# Designing a minibinder against a DUF1858 protein

The target is a DUF1858 domain-containing protein from Candidatus Dojkabacteria bacterium.

Target sequence: MAQRLTIDIHKNINDLLFDYPEIAPVLTYEYGLYCVNCVIADFDTLAEGAKIHGIEGKFFEEMIGHLESVINNEVE

Starting binder: SELERLKRKLELYRMTYEQMQRNHREAKALIAAMKANGESPATIARYEKKLDSLARTMDRMRELIEDLEAEIRAAS

Folding the sequences together gives this model.
């Protein structure tokens, strides 16, 4: 069976965005994470970047679920 | 309509790509300033690596944009 793609929240964000560039507009415009593609941003992972922007706990889990739906072509 | 949805998606992808272009230009200028101010070679190399990662992600995003443009043409 084909395995559903998941987001590794501990992966380097630059590597994550290279693998799944389609999540960049979602993170930027849906979740307000304007610096996920900034060279000078002072975080290494999606989890760190989200926390800096106040996205934690259940909201973070909901965001990850949304991103996983995007990379699996289940939603926009 | 499906076509309107695809066009909205294309607009978001193009906006994201334009932001990446701005970030790339700004980071290039920042790195040049670091070199002019005598910043350590290790620090400069770190940011140059991040700049290269952004360029690779931009190439992936351009591919998505081109695919979406083709999809819209086929649906038109």
């Amino acid at each position: 069976m084909a395995q559903r793609l998941t987001i590794d929240i501990h992966k380097n964000i630059n590597d994550l965005l290279f693998d799944y560039p389609e999540i960049a507009p979602v993170l930027t415009y849906e979740y307000g994470l304007y610096c996920v593609n900034c060279v000078i941003a002072d975080f290494d992972t999606l989890a760190e970047g989200a926390k800096i922007h106040g996205i934690e706990g259940k909201f973070f889990e909901e965001m990850i679920g949304h991103l996983e739906s995007v990379i699996n072509n289940e939603v926009e | 309509s499906e076509l309107e949805r695809l066009k909205r998606k294309l607009e978001l992808y193009r906006m994201t790509y334009e932001q990446m272009q701005r970030n790339h230009r700004e980071a290039k200028a920042l790195i040049a300033a670091m070199k002019a101010n005598g910043e350590s070679p290790a620090t400069i190399a770190r940011y140059e690596k991040k700049l290269d990662s952004l360029a690779r992600t931009m190439d992936r995003m351009r591919e998505l944009i081109e695919d979406l443009e083709a999809e819209i043409r086929a649906a038109s």

All structures here are predictions, and the binding changes are computed from them rather than measured.

## Around target Tyr29 and the Val39 loop

Problem: What does mutating methionine 15 to tyrosine, in the binder's first helix, do?

Solution: Predicted binding is reduced, so the starting design remains the current lead. Either side chain rests against target Tyr29, and the ring finds no new partner. Meanwhile, binder Asn23 loses a hydrogen bond to target Asn37.

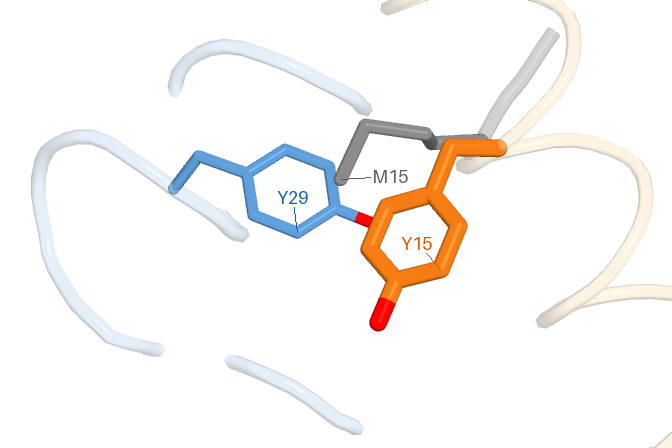
Methionine 15 to tyrosine beside target Tyr29, with the old side chain gray, the new one orange and the target blue. These views use one predicted model apiece and draw its polar contacts as dashes; the discussion ignores those that don't recur across predictions.

Problem: How do tyrosine 47 to lysine and serine 53 to glycine, in the second helix, fare together?

Solution: They improve predicted binding, and this design becomes the current lead. Where Tyr47 lay against target Ile40, Lys47 hydrogen-bonds to the backbone of target Val39 and Ile40 and forms a salt bridge with Asp42. A flexible, positive side chain plausibly suits this acidic loop, though neither mutation is tested alone. Gly53 gives up most of serine's contact with target Asn14. Elsewhere, binder Met15 gains a backbone hydrogen bond to target Tyr29, while binder Met20 and Asn23 lose their hold on target Asn37.

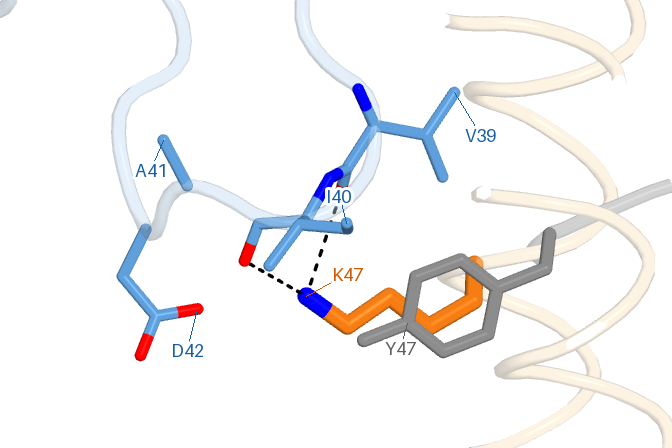
Tyrosine 47 to lysine with target Val39, Ile40, Ala41 and Asp42.

Problem: What follows from glutamate 18 to arginine plus arginine 46 to lysine?

Solution: Predicted binding is essentially unchanged, and neither mutation is kept. Neither position touches the target steadily, before or after, which may be why even a charge reversal matters little.

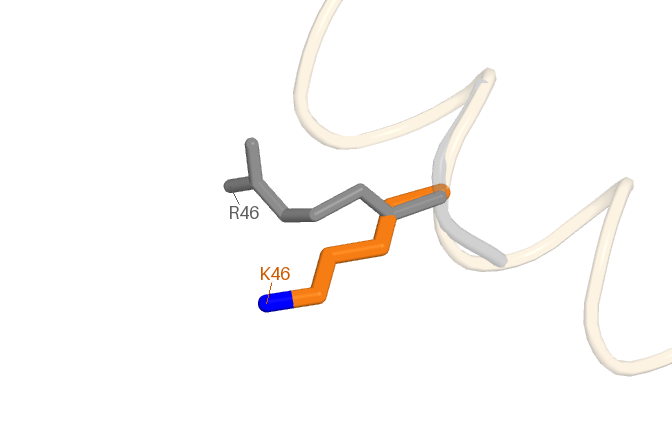
Arginine 46 to lysine, with no target residue near enough to draw.

Problem: What if a design combines threonine 16 to methionine, lysine 47 to aspartate and lysine 50 to methionine?

Solution: Predicted binding is greatly reduced, and the current lead stands. Asp47 loses lysine's links to the target loop. Met50 still touches target Val39 and has a backbone hydrogen bond to Asn14, but lacks Lys50's salt bridge with target Asp44 and its hydrogen bonds to the backbone of Ala41 and Phe43. Met16 extends threonine's contact with target Ala24 and Pro25 to Thr28 and Tyr29. Losing positive charge beside an acidic loop is the likeliest cause, although the mutations are not separated.

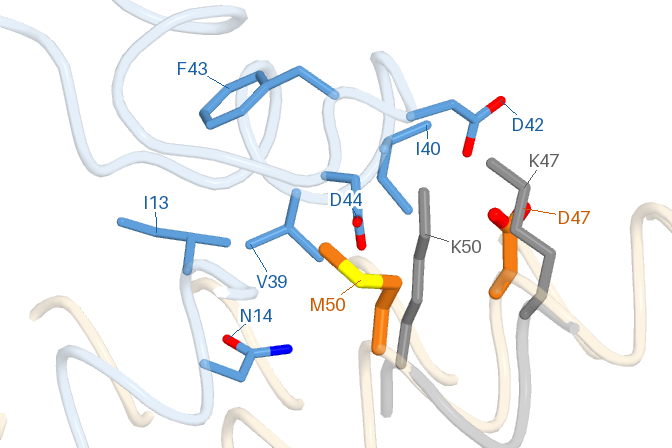
Lysine 50 to methionine and lysine 47 to aspartate near target Asn14, Val39, Asp42 and Asp44.

Problem: Does aspartate 52 to alanine alter the prediction?

Solution: Predicted binding stays about level, so Asp52 remains. This second-helix position has no lasting target contact in either form. Binder Arg46 gains salt bridges with target Asp42 and Asp44, showing that added contacts need not bring a better result.

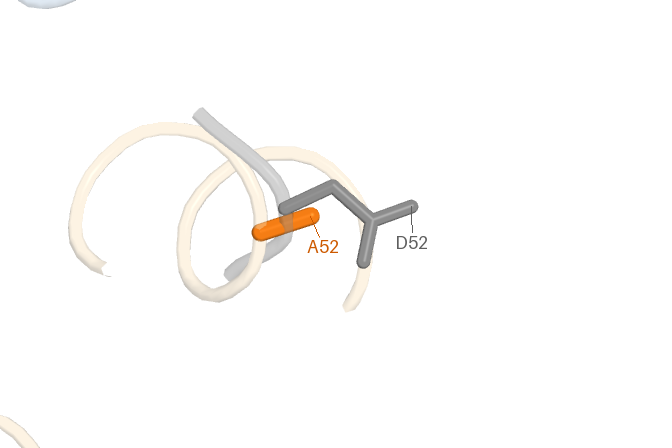
Aspartate 52 to alanine, with no target residue close enough to show.

## Along the binder's two helices

Problem: How does the binder respond to leucine 12 to isoleucine, lysine 50 to tyrosine and arginine 60 to leucine?

Solution: There is a large reduction in predicted binding, and the design is set aside. It cannot be placed reliably on the target, so only the old contacts offer clues. Leu12 lay against target Pro25 and Tyr29, Lys50 held the acidic loop, and Arg60 touched target Phe18 and Pro21 while hydrogen-bonding to the Phe18 backbone. Disturbing any of these could contribute.

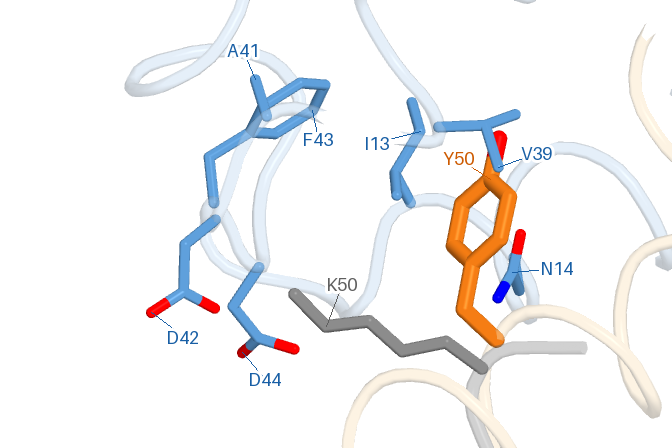
Lysine 50 to tyrosine near target Asn14, Val39, Ala41, Phe43 and Asp44.

Problem: What does arginine 46 to lysine do on its own?

Solution: It leaves predicted binding about the same and is not adopted. Neither side chain engages the target steadily. Binder Lys47 loses its salt bridge with target Asp42, and binder Leu54 its contact with target Val39, suggesting that neither interaction is essential.

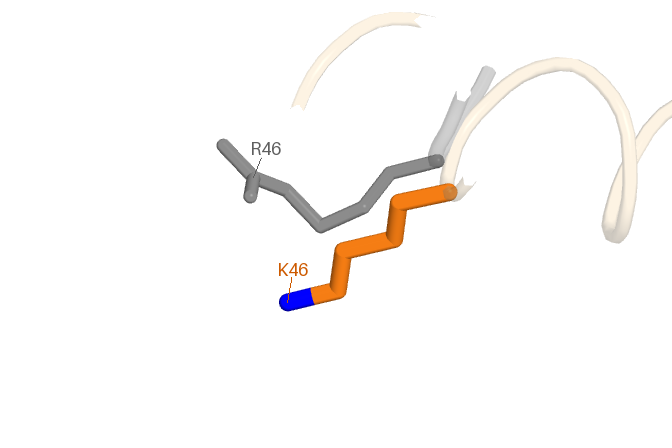
Arginine 46 to lysine, with no target residue within drawing range.

Problem: What about leucine 30 to methionine, in the first helix?

Solution: Predicted binding is effectively unchanged, and the current lead keeps leucine. Both side chains sit against target Ile40, which appears to accept either hydrophobic partner.

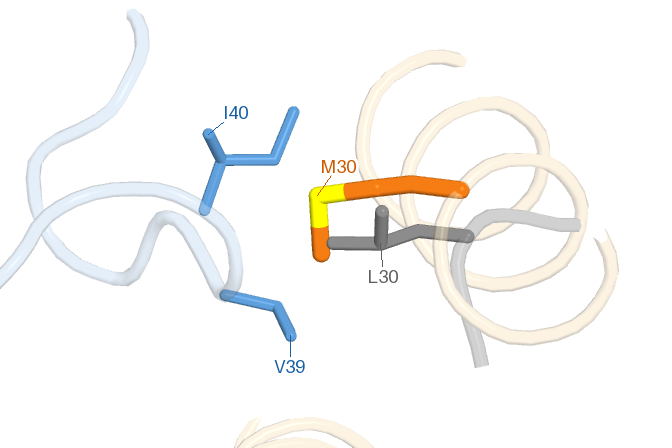
Leucine 30 to methionine beside target Val39 and Ile40.

Problem: What comes of glutamine 19 to lysine, lysine 47 to glutamate and arginine 56 to histidine?

Solution: Predicted binding falls sharply, and the mutations are dropped. No dependable model of the complex emerges. Previously, Gln19 only grazed target Tyr29 and Tyr34, Lys47 paired with target Asp42, and Arg56 paired with target Asp15 while leaning on Phe18. Glutamate could repel the acidic loop, and histidine, mostly uncharged, is probably a poor substitute in a salt bridge.

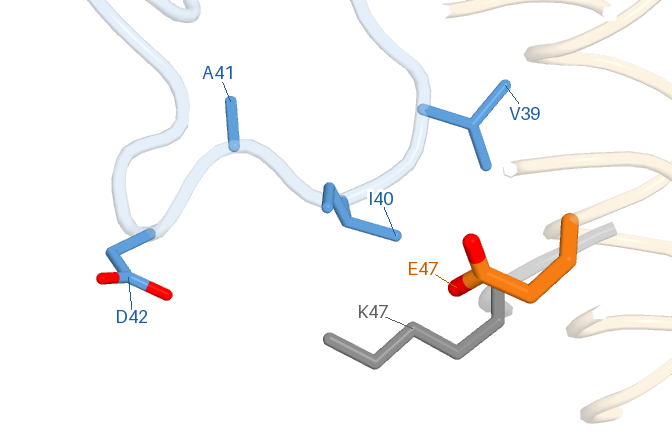
Lysine 47 to glutamate with target Val39, Ile40, Ala41 and Asp42.

Problem: How does a design with tyrosine 13 to isoleucine and lysine 50 to histidine compare?

Solution: Its predicted binding is reduced, leaving the current lead in place. Ile13 preserves the contact with target Pro25. His50 touches target Cys38 and Val39 and hydrogen-bonds to Asp42 and Asp44, but lacks lysine's salt bridge and bonds to the loop backbone, which may explain the decline. Binder Arg46 replaces Lys47 as the partner of target Asp42, binder Met61 reaches target Ala24, and binder Leu54 leaves target Val39.

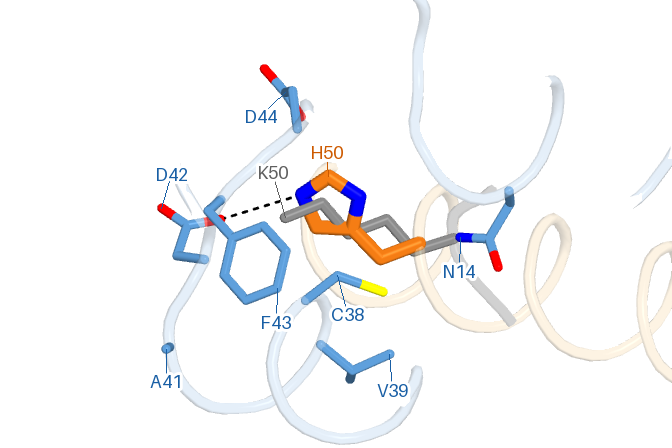
Lysine 50 to histidine among target Cys38, Val39, Asp42 and Asp44.

Problem: What is the effect of leucine 51 to tyrosine?

Solution: Predicted binding hardly moves, so Leu51 stays. Both side chains merely brush target Val39, and the larger ring seems to add nothing. Binder Leu54 again loses contact with that valine at no evident cost.

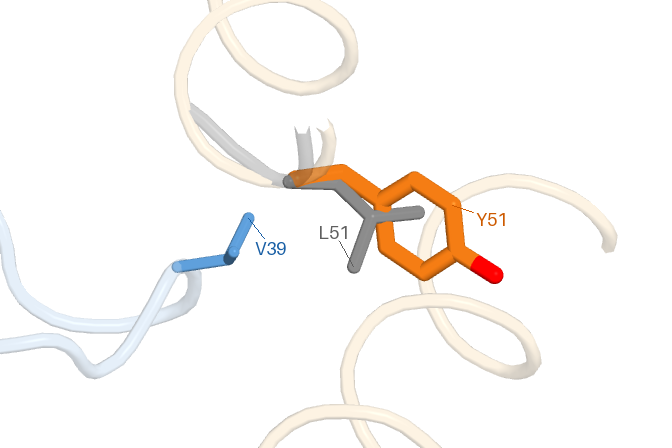
Leucine 51 to tyrosine beside target Val39.

Problem: Does glutamate 26 to arginine make a difference?

Solution: Predicted binding is much the same, and the mutation is not kept. Glu26 only skims target Ile40, and Arg26 finds no steady partner. Positive charge apparently needs to be well placed to help.

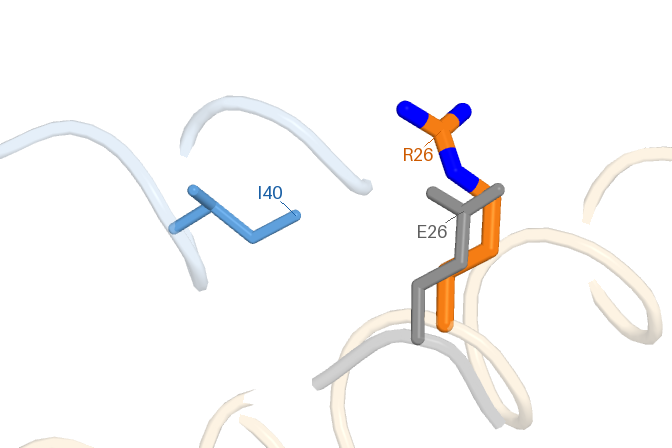
Glutamate 26 to arginine near target Ile40.

## Across the target's helices and neighboring loop

Problem: What happens with leucine 30 to methionine, alanine 55 to glycine and threonine 57 to valine?

Solution: Predicted binding is improved, and all three enter the current lead. Thr57 hydrogen-bonded to the backbone of target Asn14 and touched Leu17; valine, similar in shape but nonpolar, nestles against both. Met30 reaches target Val39 as well as Ile40, binder Leu54 loses that valine, and position 55 still has no steady contact. Since Met30 alone changed little, a better hydrophobic fit at 57 is a reasonable inference, but Gly55 or the combination may matter.

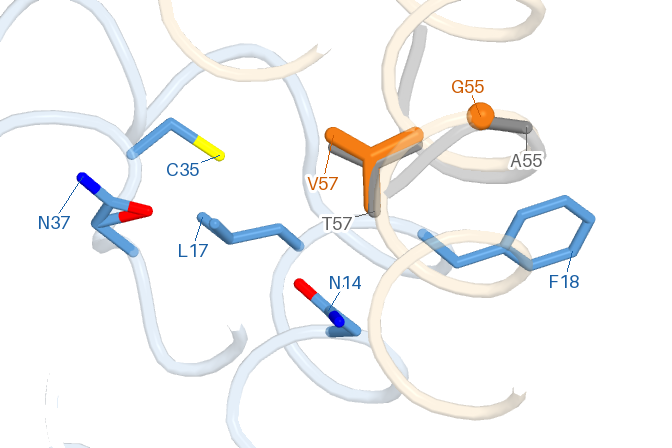
Threonine 57 to valine and alanine 55 to glycine, with target Asn14, Leu17 and Phe18.

Problem: What if methionine 30 to leucine is paired with leucine 51 to glutamate?

Solution: Predicted binding holds about steady, and the current lead retains Met30 and Leu51. Leu30 keeps target Ile40 but releases Val39, which Glu51, like leucine, only grazes. Binder Lys50 gains a hydrogen bond to the backbone of target Ala41. Methionine again seems optional at 30.

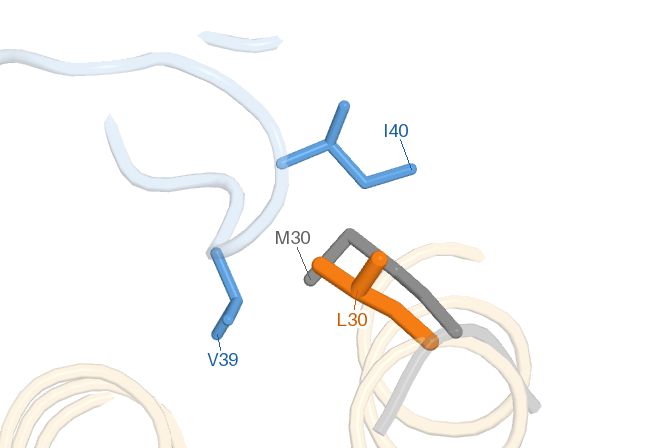
Methionine 30 to leucine beside target Val39 and Ile40.

Problem: How does leucine 12 to phenylalanine fare?

Solution: No clear change in predicted binding results, so Leu12 stays. The ring maintains contact with target Tyr29 but loses Pro25, while binder Arg46 gains a salt bridge with target Asp42. Extra bulk here brings no apparent advantage.

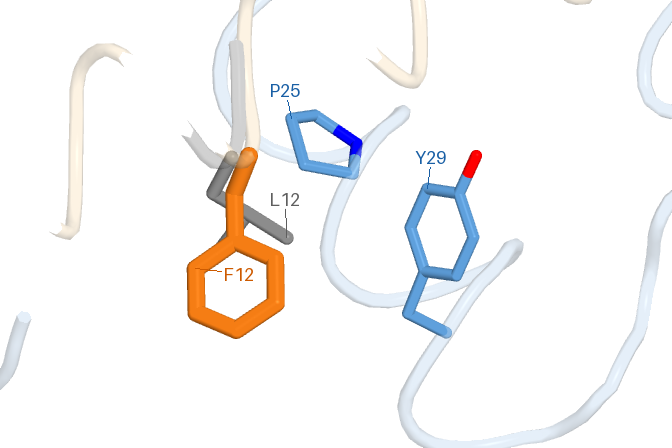
Leucine 12 to phenylalanine with target Pro25 and Tyr29.

Problem: What results from asparagine 23 to valine, lysine 50 to arginine and valine 57 to glutamate?

Solution: Predicted binding is strongly reduced, and the current lead is retained. The design's placement is too uncertain to assign contacts. Asn23 had only glancing contact with the target loop, whereas Lys50 bonded to the backbone of target Cys38 and paired with Asp44, and Val57 lay against target Asn14 and Leu17. Arginine's broader tip may fit poorly despite its charge, or glutamate may be costly beside the target's leucine.

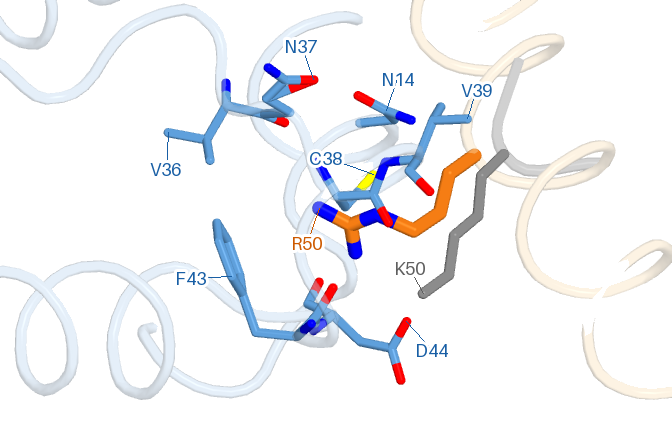
Lysine 50 to arginine, laid onto the earlier design's pose, near target Asn14, Cys38, Val39 and Asp44.

Problem: What does alanine 27 to glycine do?

Solution: It improves predicted binding and joins the current lead. Removing the methyl group leaves only slight contact with target Val39. Binder Asn23 now rests on target Cys38 and binder Lys50 bonds to the backbone of target Ala41, while binder Arg5 loses its salt bridge with target Glu76. The local contact does not explain the gain; perhaps the extra room lets the loop settle.

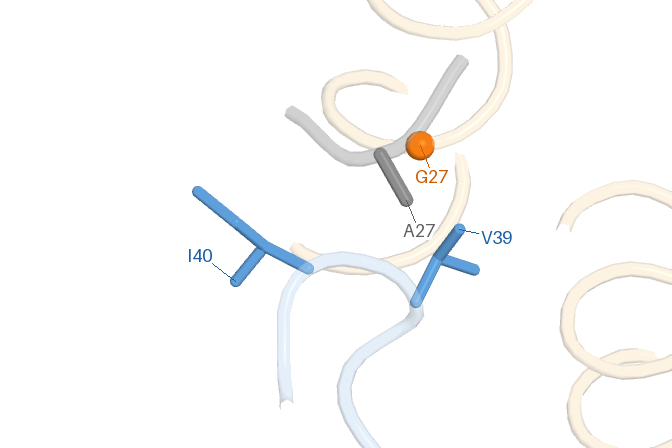
Alanine 27 to glycine beside target Val39 and Ile40.

Problem: How do threonine 16 to tryptophan, lysine 50 to tyrosine and valine 57 to asparagine perform together?

Solution: Predicted binding drops steeply, and none is kept. Tyr50 touches target Ile13, Asn14 and Val39 but forfeits the Asp44 salt bridge and the bonds to the loop backbone, a likely source of the loss. Asn57 hydrogen-bonds to the backbone of target Asn14, yet puts a polar group against Leu17 and Phe18. Trp16 adds contact with target Thr28 and Tyr29, while binder Tyr13 and Asn23 lose target Pro25 and Cys38, respectively. The mutations' separate effects are unknown.

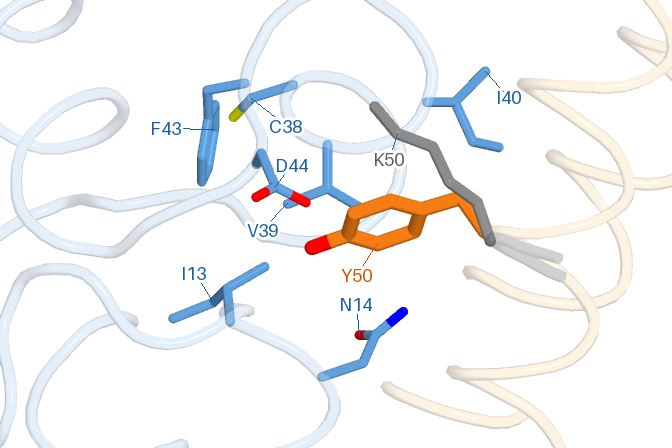
Lysine 50 to tyrosine among target Ile13, Asn14, Val39 and Asp44.

## The whole interface

The best design overall carries Gly27, Met30, Lys47, Gly53, Gly55 and Val57. Its predicted binding is greatly improved over the start, and its interface is modelled with confidence.

Final binder: SELERLKRKLELYRMTYEQMQRNHREGKAMIAAMKANGESPATIARKEKKLDGLGRVMDRMRELIEDLEAEIRAAS

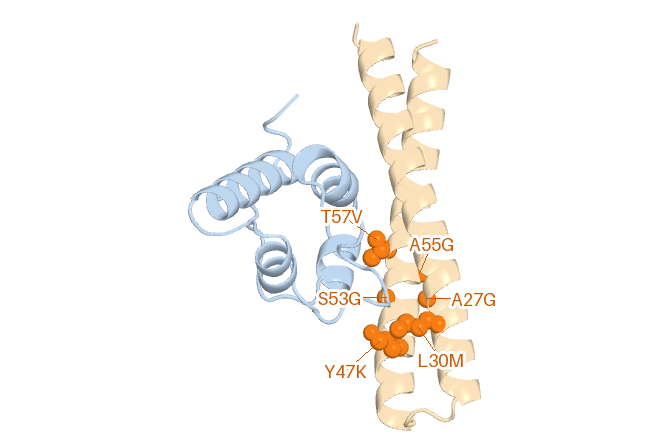
The final complex, with the target pale blue, the binder pale orange and side chains that differ from the start as orange spheres.

The predictions favor lysines at binder positions 47 and 50, where they can reach target Asp42, Asp44 and the loop backbone. They also favor a small nonpolar residue such as Val57 against target Leu17 and Phe18, although the evidence for all three positions comes from combined mutations. Glycine at 27 is the one improvement isolated by a single mutation, and either leucine or methionine serves at 30 against target Ile40.

In the model, binder Arg56 and Arg60 supply polar bonds and packing around target Asp15 and Phe18. Binder Tyr13, Met15, Thr16, Met61 and Leu64 provide largely nonpolar contact along the target helix from Pro21 to Tyr29.

The predictions argue against replacing either lysine, putting an acid at 47, or placing glutamate or asparagine at 57, and they give no support for removing Arg56 or Arg60. Tyrosine at 15 reduces predicted binding, while the substitutions tried at 18, 26, 46, 51 and 52 leave it about the same.